Researcher: The target is YcgZ, a two-component-system connector protein from Pantoea.

Target sequence: MHNSGNRKPADRFRNHYASDEAEARAFNMGTVVYELIDSGTVISRKSVCCKLLARLERCESPEEEHLYFRMIRSLFGRH

Starting nanobody, numbered sequentially along the chain: QVQLQESGGGLVQAGGSLRLSCAASGITLSKLLAAWYRQTPGKQRERIAIIASFGMASYVDSVKGRFTISRDDAKNTMYLQMNSLIPEDTAVYYCNLIDISPHHTYYFWGRGTQVTVSS

Modelled complex:
């Protein structure tokens, strides 16, 4: 993670390669969905967000934290 | 330029309440993850509450049921309502906005506001 603290993110984009992050997002989204199915909770942007926020409460590494941040962002920032 | 201004801190007796405010300029708060952190001397800064789109929020166990994070989109301001305060809540409280792009995460921090809870 670059911690430059500025607004020049384009310098660090790597747009040619699928990353292990994409696989991690897909896996973790799958486990969230199965948790919701198991609990009988309606699957929605809100219910998925609640699960991801709860995971943020328990996460213990910057990599895990950033994964959940990005998953939450993708629920609401796509059009 | 992005600026975050905290207010509402101060001295309060145990059992009391305070409401912290974080006014944002240069950035639209409602589209970001927003959080409150606190720090005591000699310890790492700790996230205690976070709020996302649609008002979904999460809290660490030590503040659940006592603290409520909220925001007012019209005022571009985030709040932390702190009830049933105890001396262990004494800390500098920081507001934080988390701006996530596909490849980078940017953090914007306020300067912090002191909360002191006396017995």
């Amino acid at each position: 993670m670059h911690n430059s603290g500025n607004r020049k993110p384009a310098d660090r984009f790597r747009n040619h390669y699928a990353s292990d992050e994409a696989e991690a997002r897909a896996f973790n989204m799958g486990t969230v969905v199965y948790e919701l199915i198991d609990s009988g909770t309606v699957i929605s942007r809100k219910s998925v967000c609640c699960k991801l926020l709860a995971r943020l409460e328990r996460c213990e590494s910057p990599e895990e934290e950033h994964l959940y941040f990005r998953m939450i962002r993708s629920l609401f920032g796509r059009h | 330029q992005v600026q975050l201004q905290e207010s509402g801190g101060g001295l309060v007796q145990a059992g009391g309440s305070l409401r912290l405010s974080c006014a944002a300029s240069g950035i639209t708060l409602s589209k970001l993850l927003a959080a409150w952190y606190r720090q005591t001397p000699g310890k790492q800064r700790e996230r205690i509450a976070i709020i996302a789109s649609f008002g979904m929020a999460s809290y660490v166990d030590s503040v659940k049921g006592r603290f409520t994070i909220s925001r007012d989109d019209a005022k571009n301001t985030m709040y932390l309502q702190m009830n049933s305060l105890i001396p262990e809540d004494t800390a500098v409280y920081y507001c934080n906005l988390i701006d996530i792009s596909p490849h980078h995460t940017y953090y914007f921090w306020g300067r912090g506001t002191q909360v002191t809870v006396s017995s």

Modeller: Every structure and outcome here is a computed prediction, with no binding measurements behind it.

Researcher: The first step is S101->L in the binder's CDR3, where the serine's backbone hydrogen-bonds to target R70. Is that favourable for binding?

Modeller: It is predicted to be neutral, so the parent sequence stays. Leucine makes no lasting contact, which suggests the lost hydrogen bond contributes little.

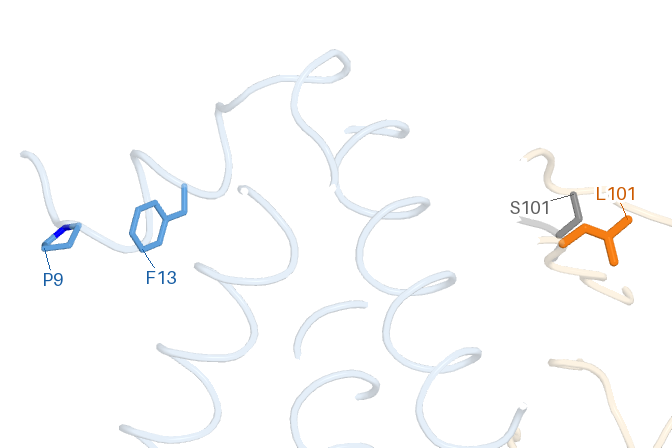
S101->L near target P9 and F13, with the old side chain gray, the new one orange and target residues blue. In every panel, a dashed line is a polar contact in that particular model; the text goes by what most predictions agree on, which may be fewer bonds.

Researcher: In CDR3, I100 rests against target F69, R70 and R73, and T105 hydrogen-bonds to R70. Do I100->M and T105->F together raise, lower or preserve binding?

Modeller: They lower predicted binding and are dropped. The variant has no reliable placement on the target. Longer or bulkier side chains may crowd this helix, but neither mutation can be singled out.

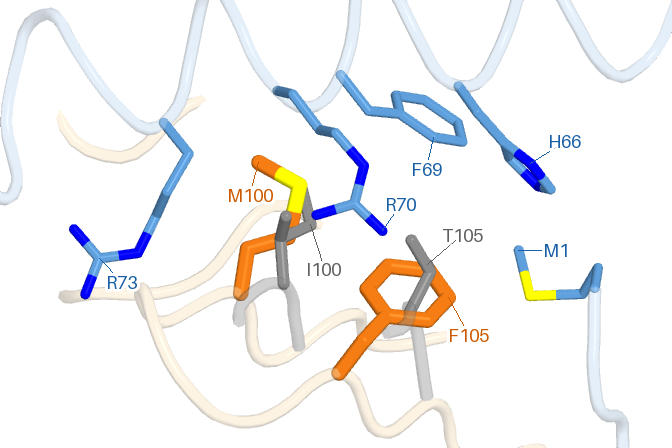
I100->M and T105->F, laid onto the parent's pose, with target H66, F69, R70 and R73.

Researcher: How would binding shift with L32->Q, S58->H and P102->E? L32 in CDR1 has no regular partner, S58 in CDR2 touches target L53 and hydrogen-bonds to its backbone, and P102 in CDR3 grazes target R70.

Modeller: It is predicted to strengthen, and this becomes the parent sequence. H58 lies against target L53 and A54 and hydrogen-bonds to E57, while E102's backbone bonds to target H66. Q32 stays free. Binder I50 now reaches target L53, and T105 meets H66 and F69. Target E57 loses both a salt bridge with binder K64 and an unfavourable neighbour, binder D61. Histidine plausibly suits a partly greasy, partly acidic patch, though the mutations share the credit.

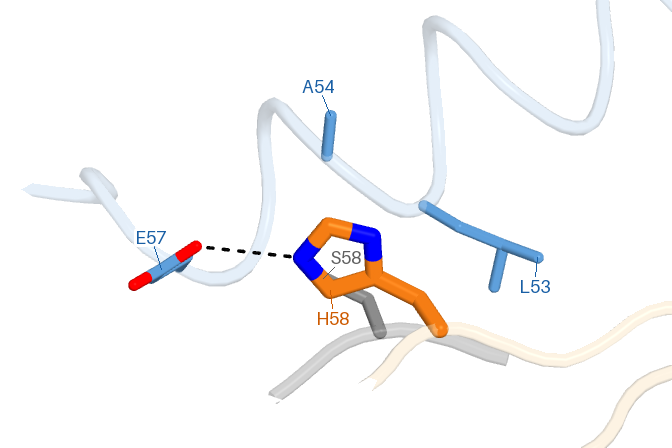
S58->H with target L53, A54 and E57.

Researcher: The backbone of binder S101 now hydrogen-bonds to target H66. What is the effect of S101->E?

Modeller: Neutral, by prediction, so it is not kept. Glutamate only brushes target R73 and forms no salt bridge, so its charge probably earns little.

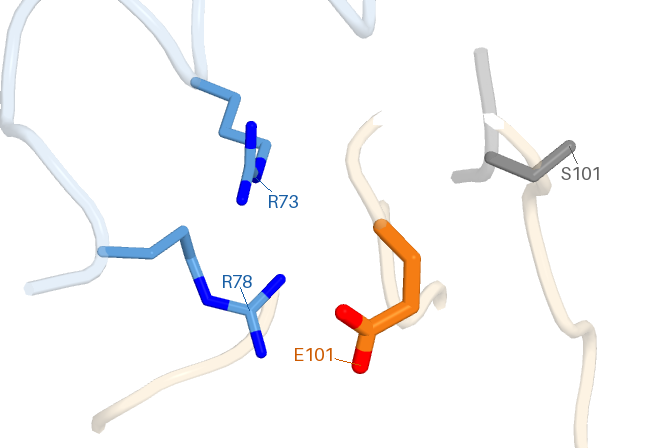
S101->E with target R73 and R78.

Researcher: Binder H58 contacts target L53, A54 and E57, S101 bonds to H66, and T105 touches H66 and F69. Is a variant with H58->Y, S101->V and T105->A predicted to bind more strongly?

Modeller: No, it is predicted to bind far more weakly and is discarded. No dependable pose emerges. Since position 101 tolerates other replacements, I suspect the larger ring at 58 or the trimmed side chain at 105.

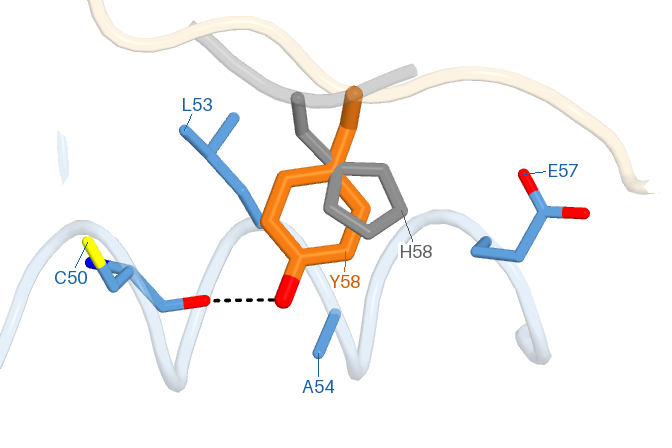
H58->Y with target C50, L53, A54 and E57.

Researcher: Does I100->V improve recognition? The binder's isoleucine sits against target F69, R70 and R73, with a backbone hydrogen bond to R73.

Modeller: Yes, predicted recognition improves, and V100 joins the parent sequence. Valine keeps the hydrogen bond and the packing with F69 and R70, but no longer presses on R73. This mutation stands alone, and I infer that a smaller branched hydrophobe fits the helix more comfortably.

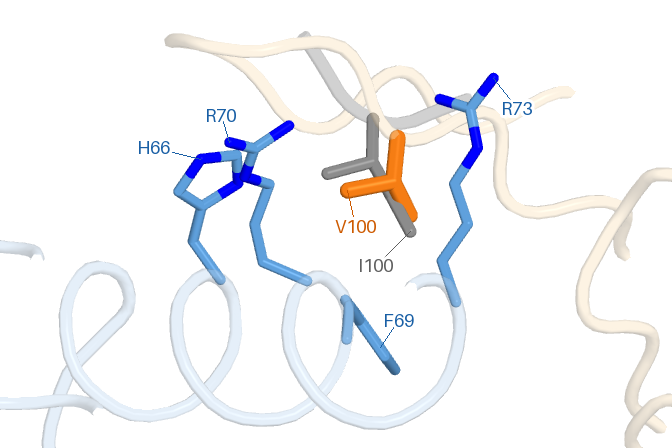
I100->V with target H66, F69, R70 and R73.

Researcher: K31 in CDR1 has no persistent contact, and S53 in CDR2 leans on target F76. Are K31->G and S53->P favourable?

Modeller: Yes, the pair is predicted to be favourable and is carried forward. G31 has no firm partner in this model and P53 only skims F76, so contacts don't explain the gain. Proline may stiffen CDR2, or removing lysine may help near a basic surface.

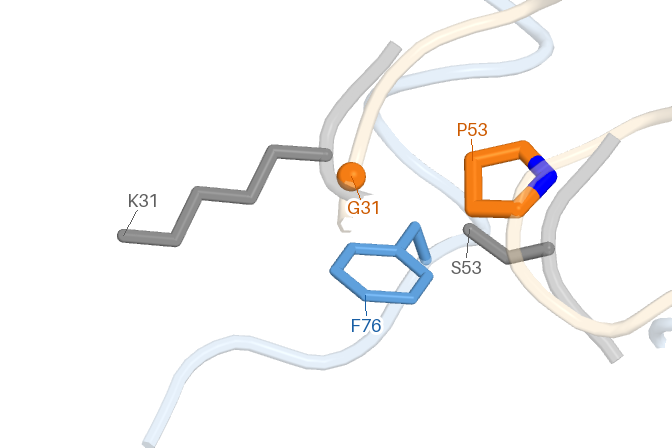
S53->P and K31->G with target F76.

Researcher: M56 in CDR2 lies against target K46, C49 and C50. In CDR3, S101 grazes R70 and R73, while Y107 hydrogen-bonds to E65 and touches F69. Do M56->Y, S101->G and Y107->E raise, lower or preserve binding?

Modeller: They raise predicted binding, giving a new parent sequence with a shifted pose. Y56 spans target K46, C49 and F76, and G101 has no stable contact. E107 hydrogen-bonds to target H66 but sits near the similarly charged E65. An aromatic ring bridging lysine's hydrocarbon stem and a phenylalanine could explain the gain, though it is not isolated.

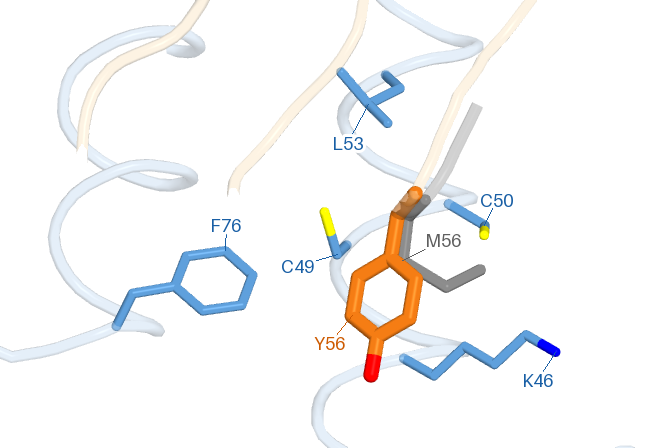
M56->Y with target K46, C49, C50, L53 and F76.

Researcher: Neither D99 nor H104 in CDR3 holds on to the target. How would binding shift with D99->Y and H104->E?

Modeller: It is not expected to shift, and the parent sequence stands. Binder H58 adds packing against target E57, but both new side chains remain unengaged, which probably explains the indifference.

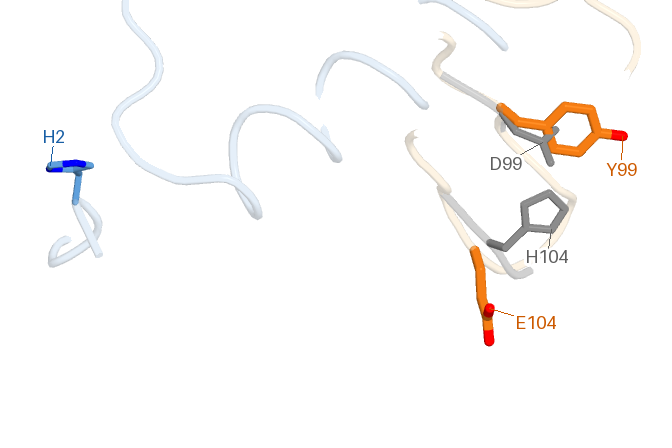
H104->E and D99->Y with target H2.

Researcher: Binder I50 in CDR2 touches target L53, Y56 touches K46, C49 and F76, and I98 in CDR3 touches F69. What is the effect of I50->V, Y56->D and I98->L?

Modeller: Strongly negative in the prediction, so all are dropped. V50 contacts target L53 and L56, and L98 still meets F69. D56 forms a salt bridge with target K46 and touches C50, but gives up C49 and F76. The salt bridge seems a poor trade for the ring's packing, although the other two mutations may also cost something.

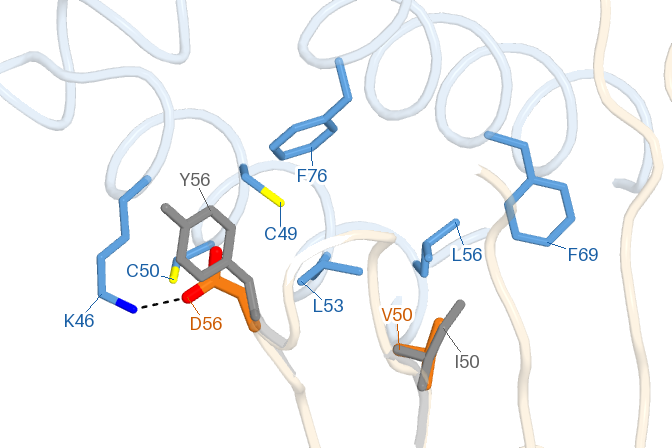
Y56->D and I50->V with target K46, C49, C50, L53, L56, F69 and F76.

Researcher: L29 and S30 in CDR1 make no regular contact, while F54 in CDR2 rests on target R45 and F76. Is a variant with L29->I, S30->G and F54->Y predicted to bind more strongly?

Modeller: No, predicted binding is comparable, and nothing is kept. I29 and G30 stay free, and binder Q32 gains a hydrogen bond to target R73. Y54 keeps both partners, suggesting that either ring serves.

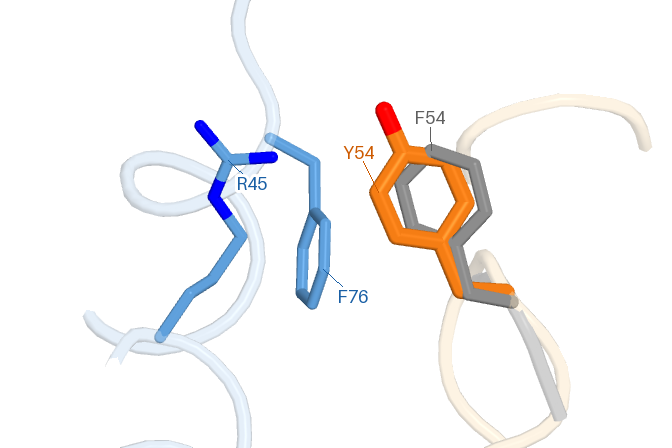
F54->Y with target R45 and F76.

Researcher: Do L29->I and F54->Y alone improve recognition, starting again from the unengaged leucine and the phenylalanine against target R45 and F76?

Modeller: No, predicted recognition is unaffected, so the parent sequence remains. I29 is still free, and Y54 touches only F76, which may be the ring's more important partner.

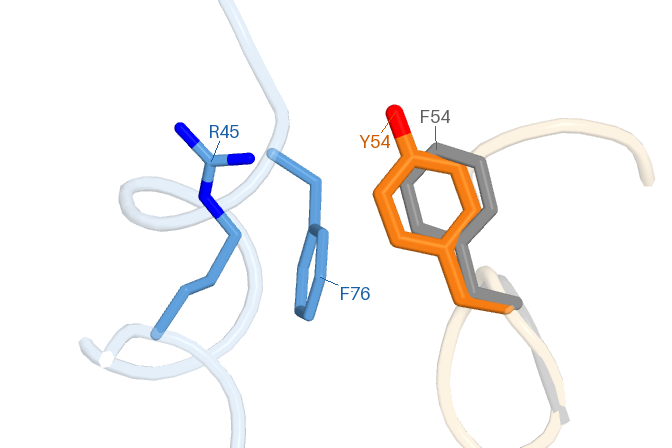
F54->Y, with the old binder laid onto the new pose, beside target R45 and F76.

Researcher: Is it favourable to combine L29->I and F54->Y with H104->E, replacing a binder histidine that has no partner?

Modeller: The prediction is neutral again, and the set is left behind. I29 stays free and Y54 meets target R45 and F76. E104 now lies against target R12 and forms a salt bridge, while binder T105 loses target F69. That bridge is absent from the earlier E104 variant, so it may be unreliable.

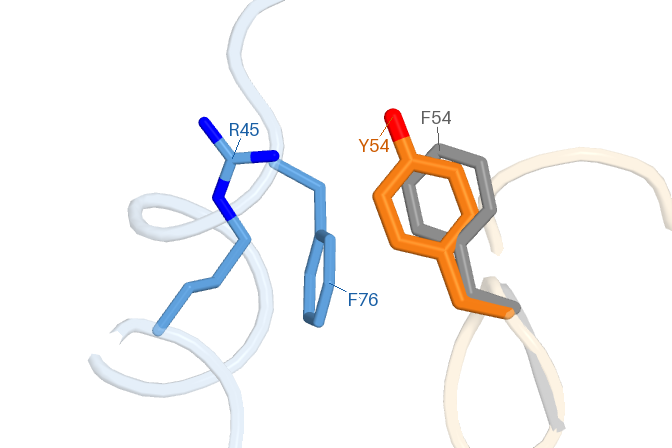
F54->Y and target R45 and F76, with the old binder laid onto the new pose.

Researcher: The backbone of binder G31 now hydrogen-bonds to target R73, and E107 bonds to H66 while sitting near E65. Do G31->I and E107->D raise, lower or preserve binding?

Modeller: They are predicted to lower it and are not adopted. I31 touches target H79 but loses the R73 bond, and D107 engages nothing. Binder T105 swaps its packing against H66 for a hydrogen bond. Aspartate may be too short to reach H66, and isoleucine may disfavour the backbone shape that glycine allows.

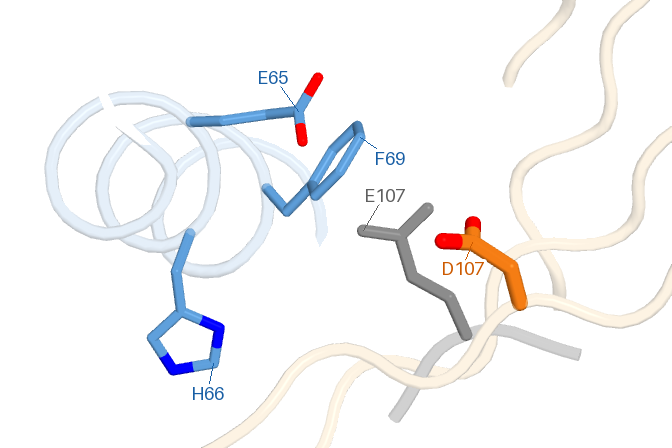
E107->D with target E65, H66 and F69.

Researcher: A57 in CDR2 grazes target L53, T105 nestles against H66 and F69, and Y106 in CDR3 has no fixed partner. How would binding shift with A57->I, T105->R and Y106->N?

Modeller: It is predicted to weaken sharply, so the parent sequence holds. The model finds no trustworthy arrangement. A long, positive arginine may fit badly in threonine's place near target R70, but the cause is unresolved.

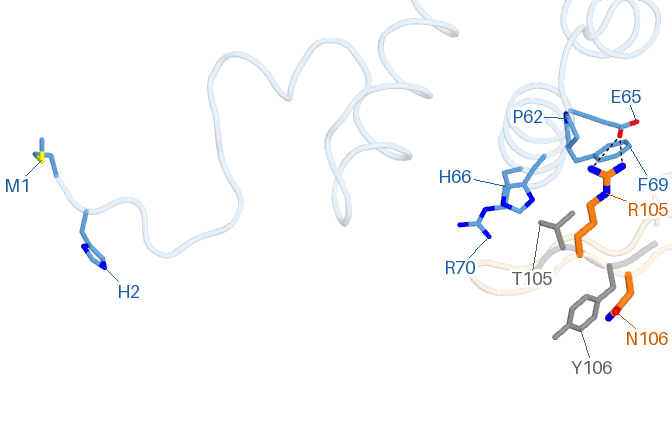
T105->R and Y106->N with target H66, F69, R70 and other nearby residues.

Researcher: What is the effect of Y106->I alone, at that same unengaged binder position?

Modeller: Neutral in the model, and it is not retained. Isoleucine also finds no partner, so the interface apparently needs no aromatic ring here.

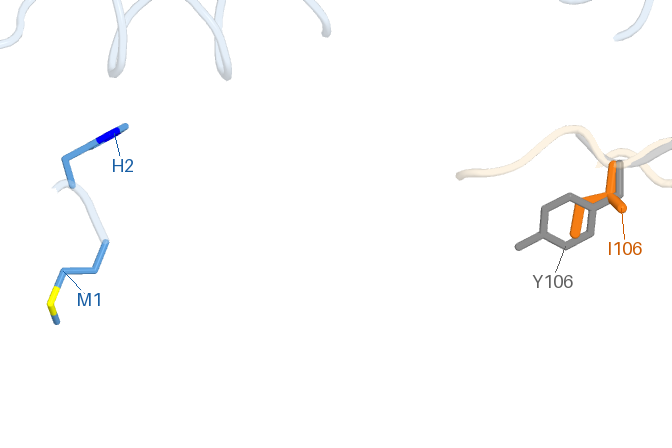
Y106->I with target M1 and H2.

Researcher: Binder P53 now rests on target F76. Is the P53->N variant predicted to bind more strongly?

Modeller: No, it is predicted to bind more weakly, so proline stays. Asparagine still touches F76, so a lost contact is not the explanation. Proline's rigid, nonpolar ring may hold CDR2 in a better shape, consistent with the earlier gain when it replaces serine alongside K31->G.

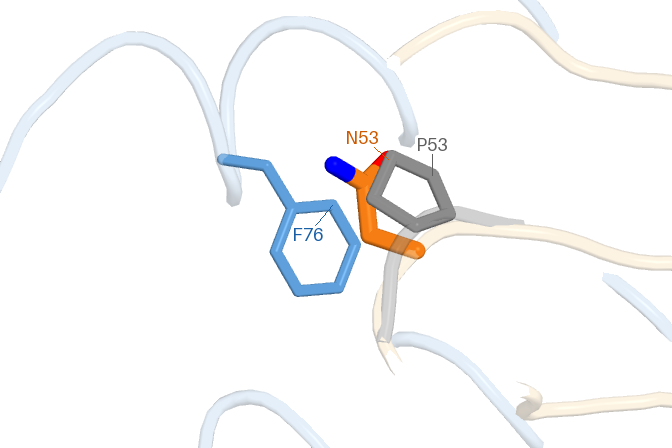
P53->N with target F76.

Researcher: Do Q32->R, H58->S and T105->I improve recognition? Binder Q32 skims target R73, H58 contacts L53, A54 and E57, and T105 sits against H66 and F69.

Modeller: No, predicted recognition worsens, and they are discarded. R32 has no partner, S58 keeps only target L53, and I105 adds R70 to threonine's contacts. Binder V60 loses its contact with target E57, and E107 its bond to H66. Giving up histidine's wider reach is a plausible cause, though the other mutations may contribute.

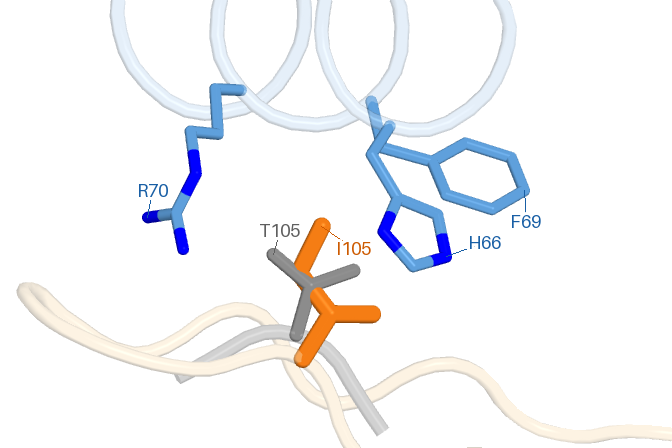
T105->I with target H66, F69 and R70.

Researcher: Which design comes out best, and what does this target want from a binder?

Modeller: The best carries K31->G, L32->Q, S53->P, M56->Y, S58->H, I100->V, S101->G, P102->E and Y107->E. It is predicted to bind far better than the start, with a confidently modelled interface.

Final sequence: QVQLQESGGGLVQAGGSLRLSCAASGITLSGQLAAWYRQTPGKQRERIAIIAPFGYAHYVDSVKGRFTISRDDAKNTMYLQMNSLIPEDTAVYYCNLIDVGEHHTYEFWGRGTQVTVSS

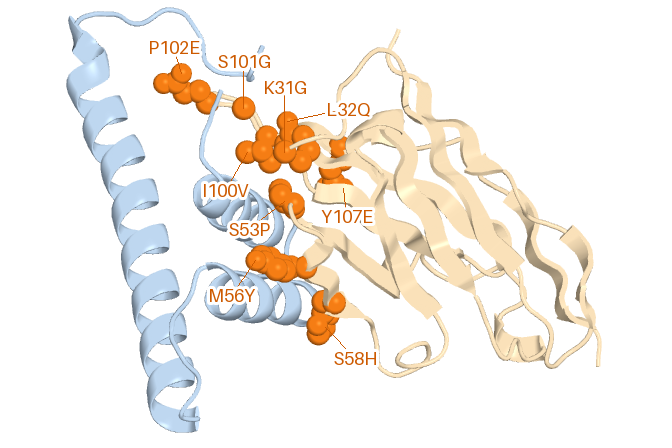
The final complex, with the target pale blue, the binder pale orange and side chains that differ from the start as orange spheres.

Modeller: The predictions favour close, mostly nonpolar packing on the target's helices. Binder L33, I98, V100 and T105 surround target F69, with compact valine preferred at 100. Target F76 is covered by proline at binder position 53 and aromatic rings at 54 and 56. Binder I50 and H58 cover target L53.

Polar contacts complete the site. Binder H58 bonds to target E57, G31's backbone to R73, and E107 to H66. Framework R47, never varied, pairs with target E65 and bonds to the backbone of L56. Binder positions 29, 30, 99, 101, 104 and 106 look comparatively tolerant.

The predictions argue against asparagine at 53. With less certainty, because these mutations come in groups, they also disfavour replacing H58 or T105, putting methionine at 100 or isoleucine at 31, shortening E107, and trading the ring at 56 for a salt bridge.